The target is the bacterial tRNA threonylcarbamoyladenosine biosynthesis protein TsaE.

Target sequence: MEFITSSEKETKLLASKFSKKLKTGDVVLLIGPLGAGKTVFAKGILKGLGEKEDSVRSPSFTLIREYHTKQGKVYHIDLYRLRRKEELINLGYQDYFYSPSAVVLVEWANKVEGLIPKGKKVIIDFLGINKRRIKIIE

Starting minibinder: QEVSEDSKLTLYAPPDPKQLDKPGVEYRYRVYTVKEFKELLKANGYELTSVERDGKHYRVKIDGDTYIVPRASKAAYEKNKAEEAAQ

All structures and binding outcomes described here were computed, and none was measured in an experiment.

Trial 1 made four swaps in the starting binder: Tyr12→Phe, Glu26→Ala, Ile62→Gln and Pro70→Ser. Computed binding went down sharply. Tyr12, in the first strand, had hydrogen-bonded to target Glu87, and the loop residue Glu26 had formed a salt bridge with target Arg83. Ile62 and Pro70, in the fourth and fifth strands, had covered the target's Phe61 and its Leu91 and Tyr93, respectively. The variant could not be placed reliably on the target, so the cost of each swap was unclear. The starting design remained the baseline.

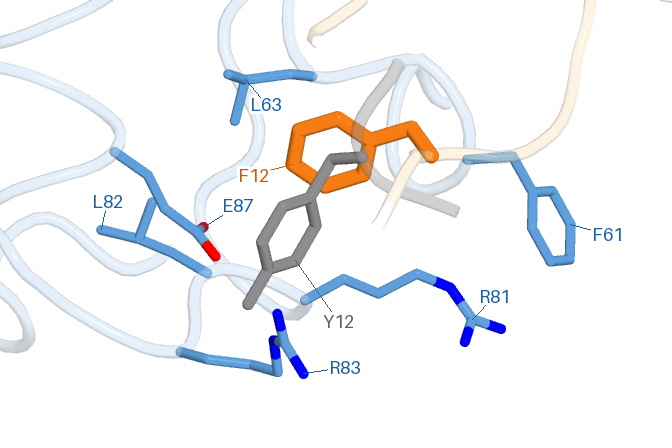
Tyr12→Phe near target Leu63, Leu82 and Glu87, with the old side chain in gray, the new one in orange and target residues in blue. Dashes in these pictures mark polar contacts in a single prediction; the text goes by what most predictions agree on, which may be fewer bonds.

Trial 2 paired Leu11→Lys with Glu26→Met and was predicted to impair binding severely. Again, no dependable binding arrangement emerged. Leu11, in the first strand, had touched target Phe61, a nonpolar partner that probably suited lysine poorly, and methionine could not replace the salt bridge to target Arg83. Both swaps were dropped.

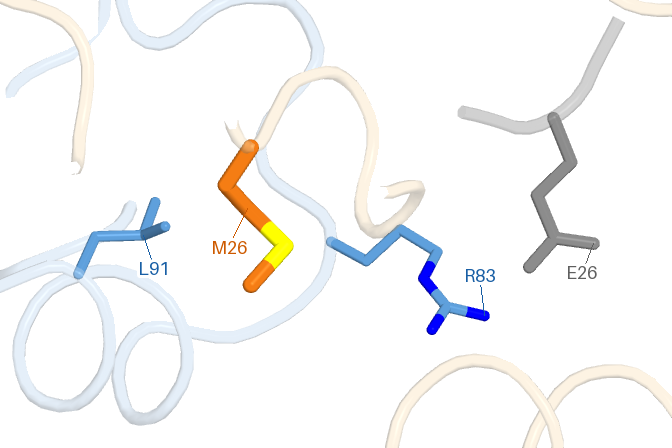
Glu26→Met near target Arg83 and Leu91, with the variant overlaid on the earlier design's pose.

Trial 3 introduced Leu11→Met, Phe37→Leu, Ile62→Trp and Tyr67→Phe, a set strongly disfavored by the calculation. Met11 and Trp62 still touched target Phe61, but Leu37, in the first helix, fell short of it. Phe67, in the fifth strand, lost target Pro59, and the unchanged Tyr12 lost its contacts too. The baseline stood. Hydrophobic character alone was evidently not enough around target Phe61, where shape probably mattered as well.

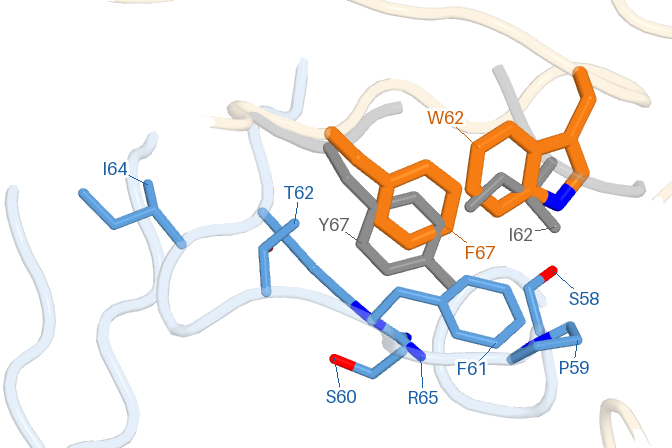
Tyr67→Phe and Ile62→Trp beside target Pro59, Phe61, Thr62 and Arg65.

In trial 4, Leu11→Arg, Ala13→Leu, Tyr29→Pro and Pro70→Gly were predicted to destabilize the complex. Arg11 stayed against target Phe61, and Leu13 newly reached it. However, Pro29, in the second strand, gave up target Leu91, while Gly70 traded side-chain contact with target Leu91 and Tyr93 for a backbone hydrogen bond to the latter. Uncovering this hydrophobic patch may have outweighed the gains, and none of the swaps was kept.

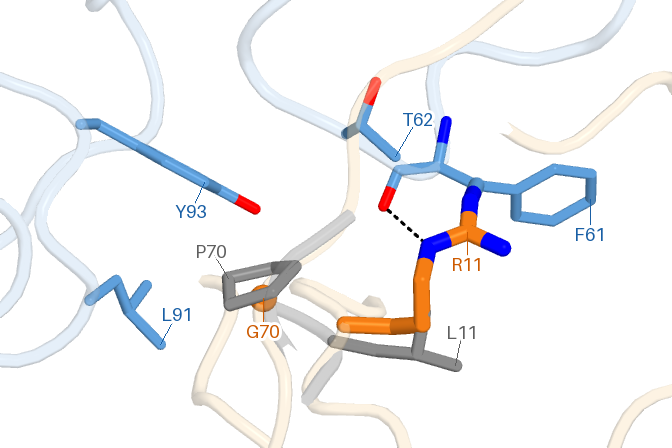
Pro70→Gly and Leu11→Arg with target Phe61, Thr62, Leu91 and Tyr93.

Trial 5 combined Tyr29→Phe and His57→Met, and computed binding went up. Where tyrosine had touched only target Leu91, phenylalanine also met target Leu63, Glu87, Leu88 and Tyr93. Met57, in the fourth strand, lost histidine's hydrogen bond to the backbone of target Leu91 but stayed against target Gly92, Tyr93 and Tyr96. Less polar side chains plausibly suited this largely hydrophobic surface, although the two contributions could not be separated. This design became the baseline.

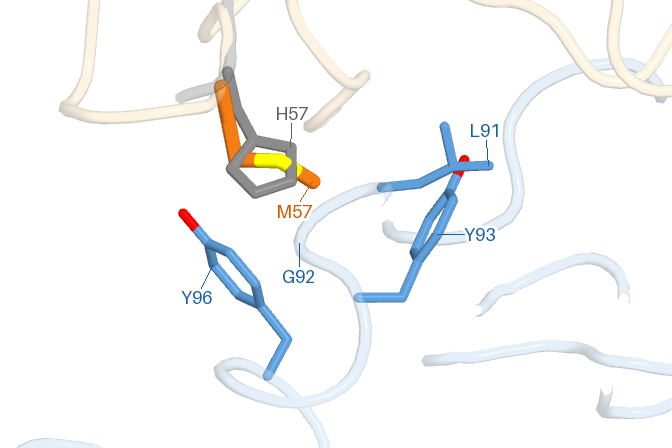
His57→Met beside target Leu91, Gly92, Tyr93 and Tyr96.

With Tyr12→Lys and Tyr67→Gln, trial 6 left computed binding about the same. Lys12 lost target Leu63 and Leu82, but it formed a salt bridge with target Glu87 and preserved the backbone hydrogen bond to target Phe61 seen in the baseline. Gln67 exchanged nonpolar contact with target Pro59 for hydrogen bonds to the backbone of target Pro59 and Phe61. Polar gains may have offset the lost packing, and the baseline was retained.

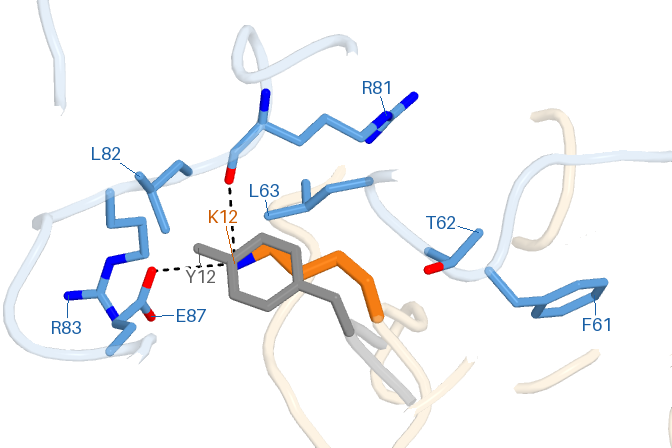
Tyr12→Lys among target Phe61, Arg81 and Glu87.

Trial 7 tried Tyr12→Val and Val25→Lys, which the calculation neither favored nor disfavored. Val12 kept only the backbone bond to target Phe61 and contact with target Leu63, while the binder's Phe29 picked up target Leu82. Loop position 25 had no stable partner before or after. The polar bonds of Tyr12's side chain thus appeared dispensable in this setting. Neither swap was carried forward.

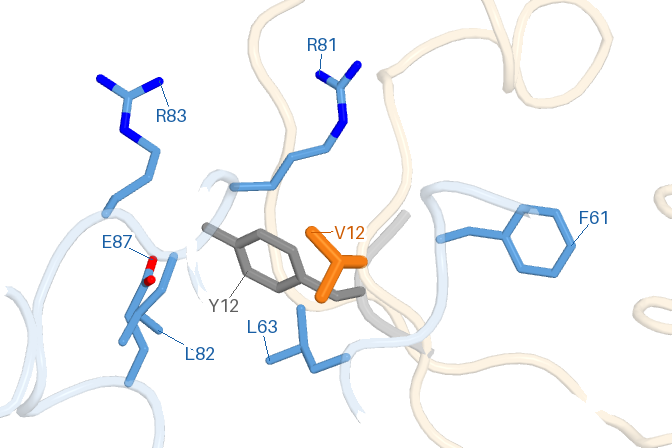
Tyr12→Val near target Phe61, Leu63 and Leu82.

The swaps of trial 8, Tyr12→Phe, Gln19→Leu, Val25→Ala and Tyr67→Met, were predicted to boost binding. Phe12 shed tyrosine's side-chain hydrogen bonds but still lay against target Leu63 and Arg81. Flexible Met67 gave up target Ser58 and Pro59, reached Ser60 and Phe61, and kept Thr62 and Arg65. Leu19 made no lasting contact, yet its loop seemed to settle: binder Leu20 and Asp21 met target Pro59, and the backbones of Lys22 and Ala25 bonded to target Arg81.

All four swaps entered the baseline. Tyr12→Phe had also appeared in trial 1, a reminder that a group's outcome is no verdict on each member.

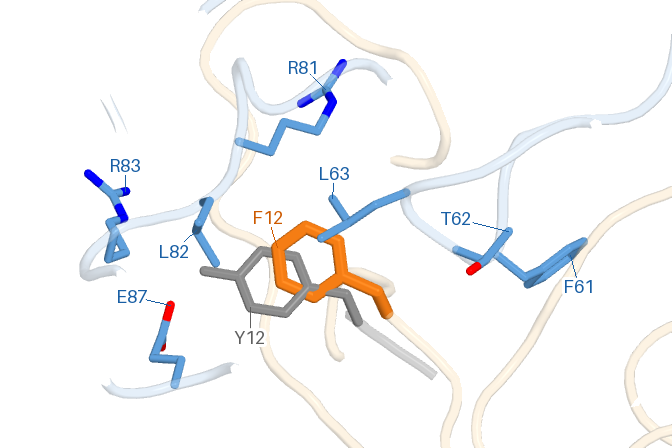
Tyr12→Phe with target Phe61, Leu63 and Arg81.

Trial 9 brought in Lys22→Arg, Ala25→Pro, Asp54→Met and Ile68→Leu, and was predicted to diminish binding. Arg22 kept its backbone bond to target Arg81, whereas Pro25 lost its own. Met54, in the third strand, replaced a hydrogen bond to target Tyr96 with nonpolar contact. Leu68, in the fifth strand, reached target Tyr75 but lost target Glu66 and a backbone bond to target Thr62. The missing hydrogen bonds offered a possible explanation, and the baseline was unchanged.

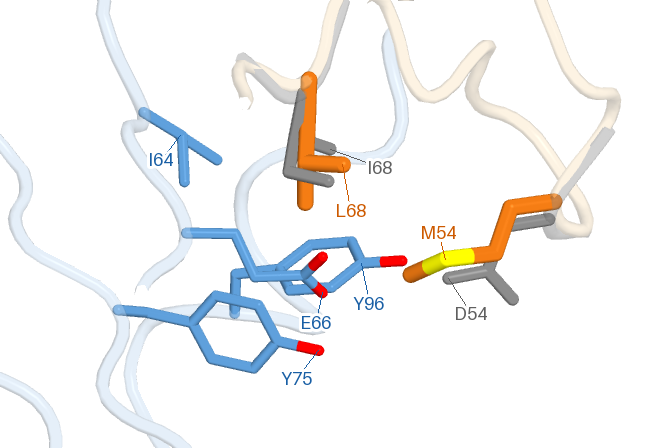
Ile68→Leu and Asp54→Met near target Ile64, Glu66, Tyr75 and Tyr96.

Trial 10 made Leu11→Ile, Ala13→Ile, Lys18→Ser and Ile68→Met, which together were predicted to stabilize the complex. Ile11 maintained contact with target Phe61, and Ile13 rested against a ring that alanine had only grazed. Isoleucine's branched shape also tends to suit strands. Met68 reached target Tyr75, as leucine had, but retained target Ile64, Glu66 and Tyr96 and the backbone bonds. Loop position 18 stayed clear of the target. Fuller hydrophobic packing was the likely benefit, and all four swaps joined the baseline.

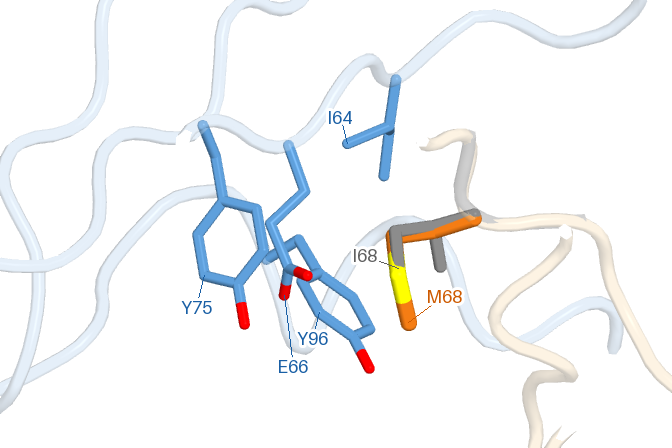
Ile68→Met among target Ile64, Glu66, Tyr75 and Tyr96.

Computed binding fell in trial 11, which carried Phe12→Met and Leu20→Lys. Met12 reproduced phenylalanine's contacts, but Lys20 left target Pro59 and Phe61, and the nearby backbone bonds to target Arg81 disappeared. This suggested that Leu20 helped anchor its loop. The swaps were discarded.

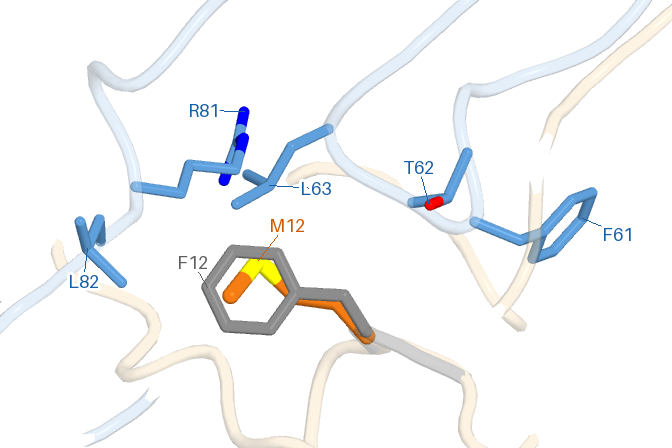
Phe12→Met beside target Phe61, Leu63 and Arg81.

Trial 12 changed two loop residues, Tyr27→Lys and Tyr46→Val, and was disfavored by the calculation. Tyr27 had lain against target Arg81, whereas lysine, which shares arginine's charge, bonded to the backbone of target Ser60. Valine was apparently too short to replace Tyr46 against target Ser58 and Pro59. Both tyrosines stayed in the baseline.

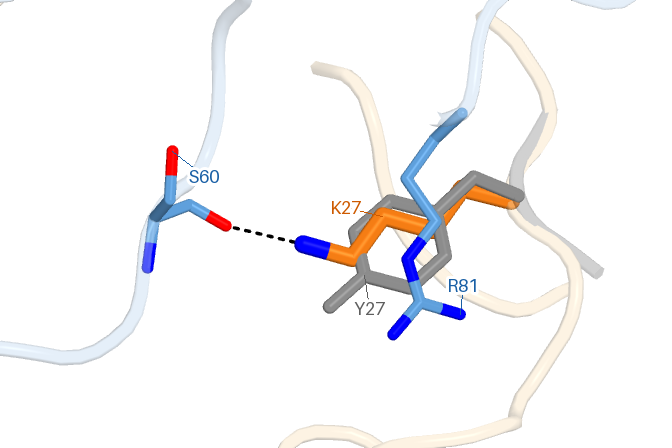
Tyr27→Lys near target Ser60 and Arg81.

For trial 13, the swaps were Leu20→Phe and Met67→Tyr, and they were predicted to impair binding. Phe20 held target Phe61 but lost Pro59, and Tyr67 lacked methionine's contact with target Ser60. Binder Ile11 also slipped off target Phe61. Rigid rings may have fitted this target loop less well than the aliphatic side chains, which were retained.

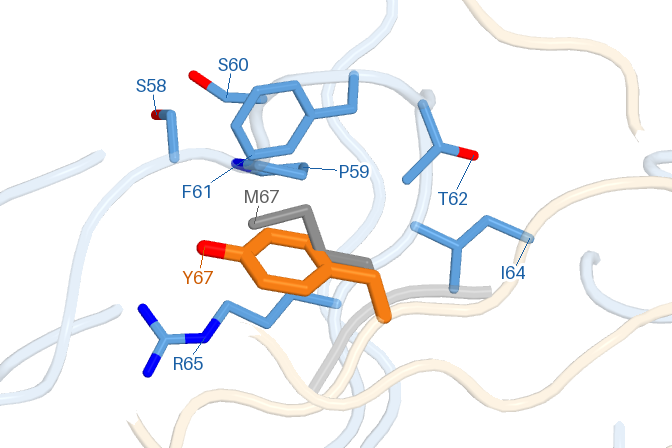
Met67→Tyr along target Ser60, Phe61, Thr62 and Arg65.

Trial 14 joined Phe12→Ala to Leu41→Val, and computed binding went down. Ala12 kept the backbone bond to target Phe61 but no longer reached target Leu63 or Arg81. Val41, in the first helix, still touched target Phe61. Shrinking both side chains probably loosened the packing, and the baseline stood.

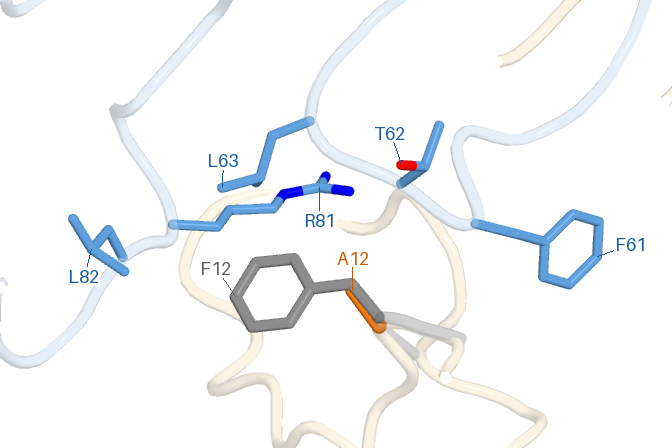
Phe12→Ala near target Phe61, Leu63 and Arg81.

In trial 15, Ala25→Gly, Lys56→Arg, Arg59→Tyr and Val69→Ile were predicted to destabilize the complex. Gly25 and Ile69 kept their predecessors' contacts with target Arg81 and Thr62, respectively. Arg56, in a loop, exchanged lysine's salt bridge with target Asp95 for a bond to the backbone of target Asn90. Tyr59, in the fourth strand, removed a like-charge encounter with target Lys73 but also the salt bridge with target Glu66. Losing both bridges was a plausible cost, and the set was dropped.

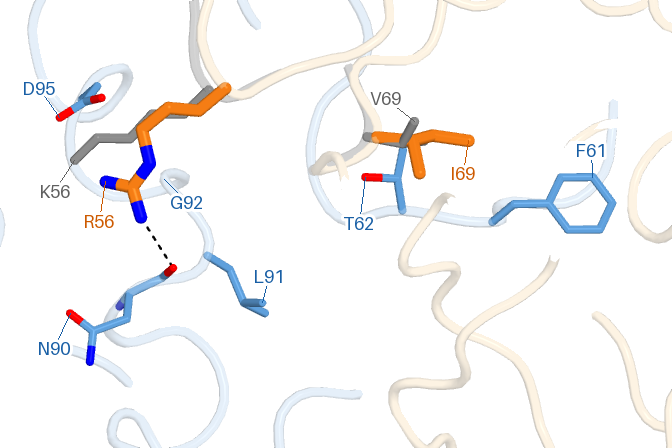
Lys56→Arg and Val69→Ile with target Thr62, Asn90, Gly92 and Asp95.

Trial 16 applied Phe12→Val, Ile13→Thr, Leu20→Asn and Asp54→Asn, and was predicted to diminish binding greatly. Val12 preserved phenylalanine's contacts, and Asn54 hydrogen-bonded to target Tyr96. Thr13, however, only brushed target Phe61, Asn20 left both it and target Pro59, and the loop's backbone bonds to target Arg81 vanished. Since valine at position 12 had been tolerated in trial 7, the polar replacements around target Phe61 were the likelier cause. The baseline was kept.

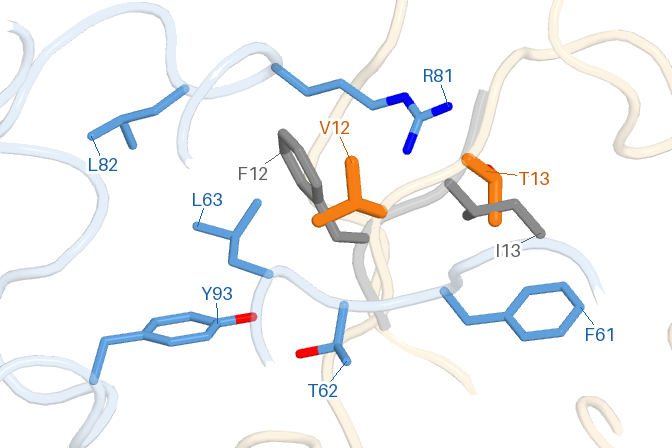
Phe12→Val and Ile13→Thr near target Phe61, Leu63 and Arg81.

With Asp21→Tyr, Gly24→Gln, Tyr27→Ala and Asp65→Glu in trial 17, computed binding dropped steeply. Tyr21 stayed on target Pro59 and Gln24 reached target Tyr80, but Ala27 scarcely met target Arg81. Glu65, in the fifth strand, retained aspartate's bonds to target Ser58 and Arg65 while losing target Val56 and Arg57. Its extra length may have fitted poorly despite the identical charge. None of the swaps was adopted.

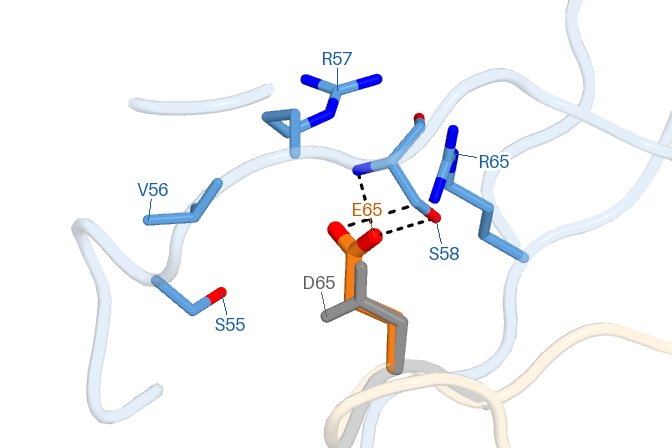
Asp65→Glu beside target Val56, Arg57, Ser58 and Arg65.

The calculation disfavored Ile13→Leu, Tyr27→Trp, Phe29→Leu and Met57→His in trial 18. Leu13 kept target Phe61, Trp27 added target Pro59 and Phe61, and His57 restored the bond to the backbone of target Leu91. Leu29, though, touched only target Leu91, giving up Leu82, Glu87, Leu88 and Tyr93. As in trial 5, broad coverage of this patch seemed to count for more than histidine's hydrogen bond. The baseline remained.

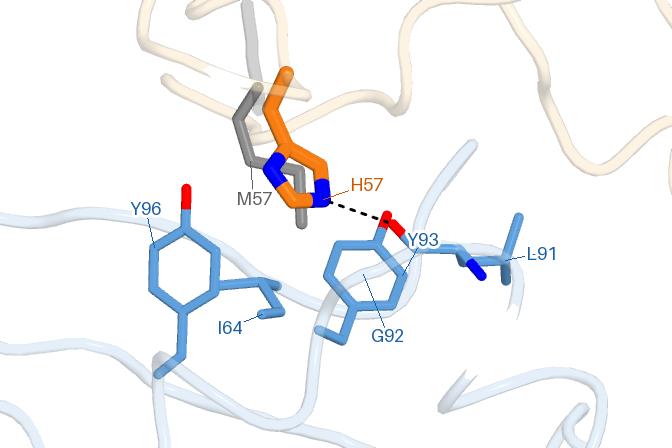
Met57→His with target Leu91, Gly92, Tyr93 and Tyr96.

Trial 19 combined Phe37→Leu, Arg59→His, Asp63→Asn and Thr66→Ser, and was predicted to impair binding markedly. As in trial 3, Leu37 failed to reach target Phe61. His59 reduced the salt bridge with target Glu66 to a hydrogen bond. Ser66, in the fifth strand, kept its backbone pairing with that residue, and loop position 63 lost only a marginal contact with target Arg57. The missing ring and charge were the likeliest costs, and the swaps were set aside.

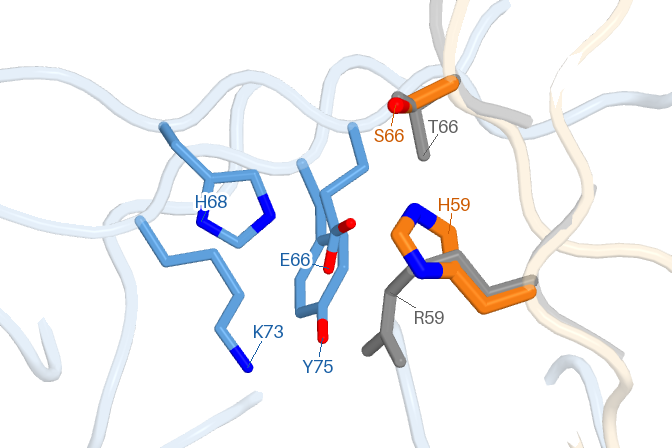
Thr66→Ser and Arg59→His near target Glu66 and Lys73.

The best design overall was the one from trial 10, which also carried the swaps from trials 5 and 8. It was predicted to bind far better than the starting design, with a confidently modelled interface.

Final sequence: QEVSEDSKLTIFIPPDPSLLDKPGAEYRFRVYTVKEFKELLKANGYELTSVERDGKMYRVKIDGDTMMVPRASKAAYEKNKAEEAAQ

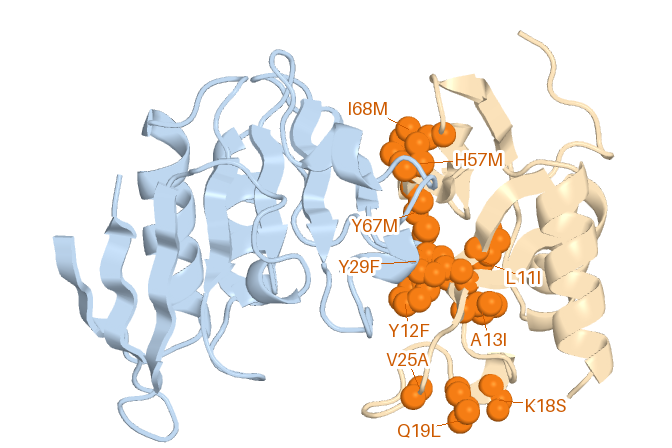
The final complex, with the target in pale blue, the binder in pale orange and side chains that differ from the start as orange spheres.

Above all, the predictions favored a well-fitted hydrophobic enclosure for target Phe61, formed by binder Ile11, Ile13, Leu20, Phe37, Leu41, Ile62 and Met67. They also favored nonpolar cover for the surface around target Leu91, Tyr93 and Tyr96, supplied by the ring of Phe29, flexible methionines at 57 and 68, and Pro70. Backbone pairing from binder positions 66 and 68 to target Glu66 and Ile64 aligned the strands. Position 12 kept its backbone bond to target Phe61 with varied side chains, although the best design used phenylalanine.

Around this core, the favored designs kept tyrosines at 27 and 46, against target Arg81 and Pro59, and complementary charges: Glu26 with target Arg83, Lys56 with target Asp95, Arg59 with target Glu66 and Asp65 with target Arg65. The predictions argued against polar residues at 11, 13, 20 and 62, smaller side chains at 29 and 37, and broken salt bridges. Because every trial changed several residues, these preferences were inferences from recurring patterns rather than isolated effects.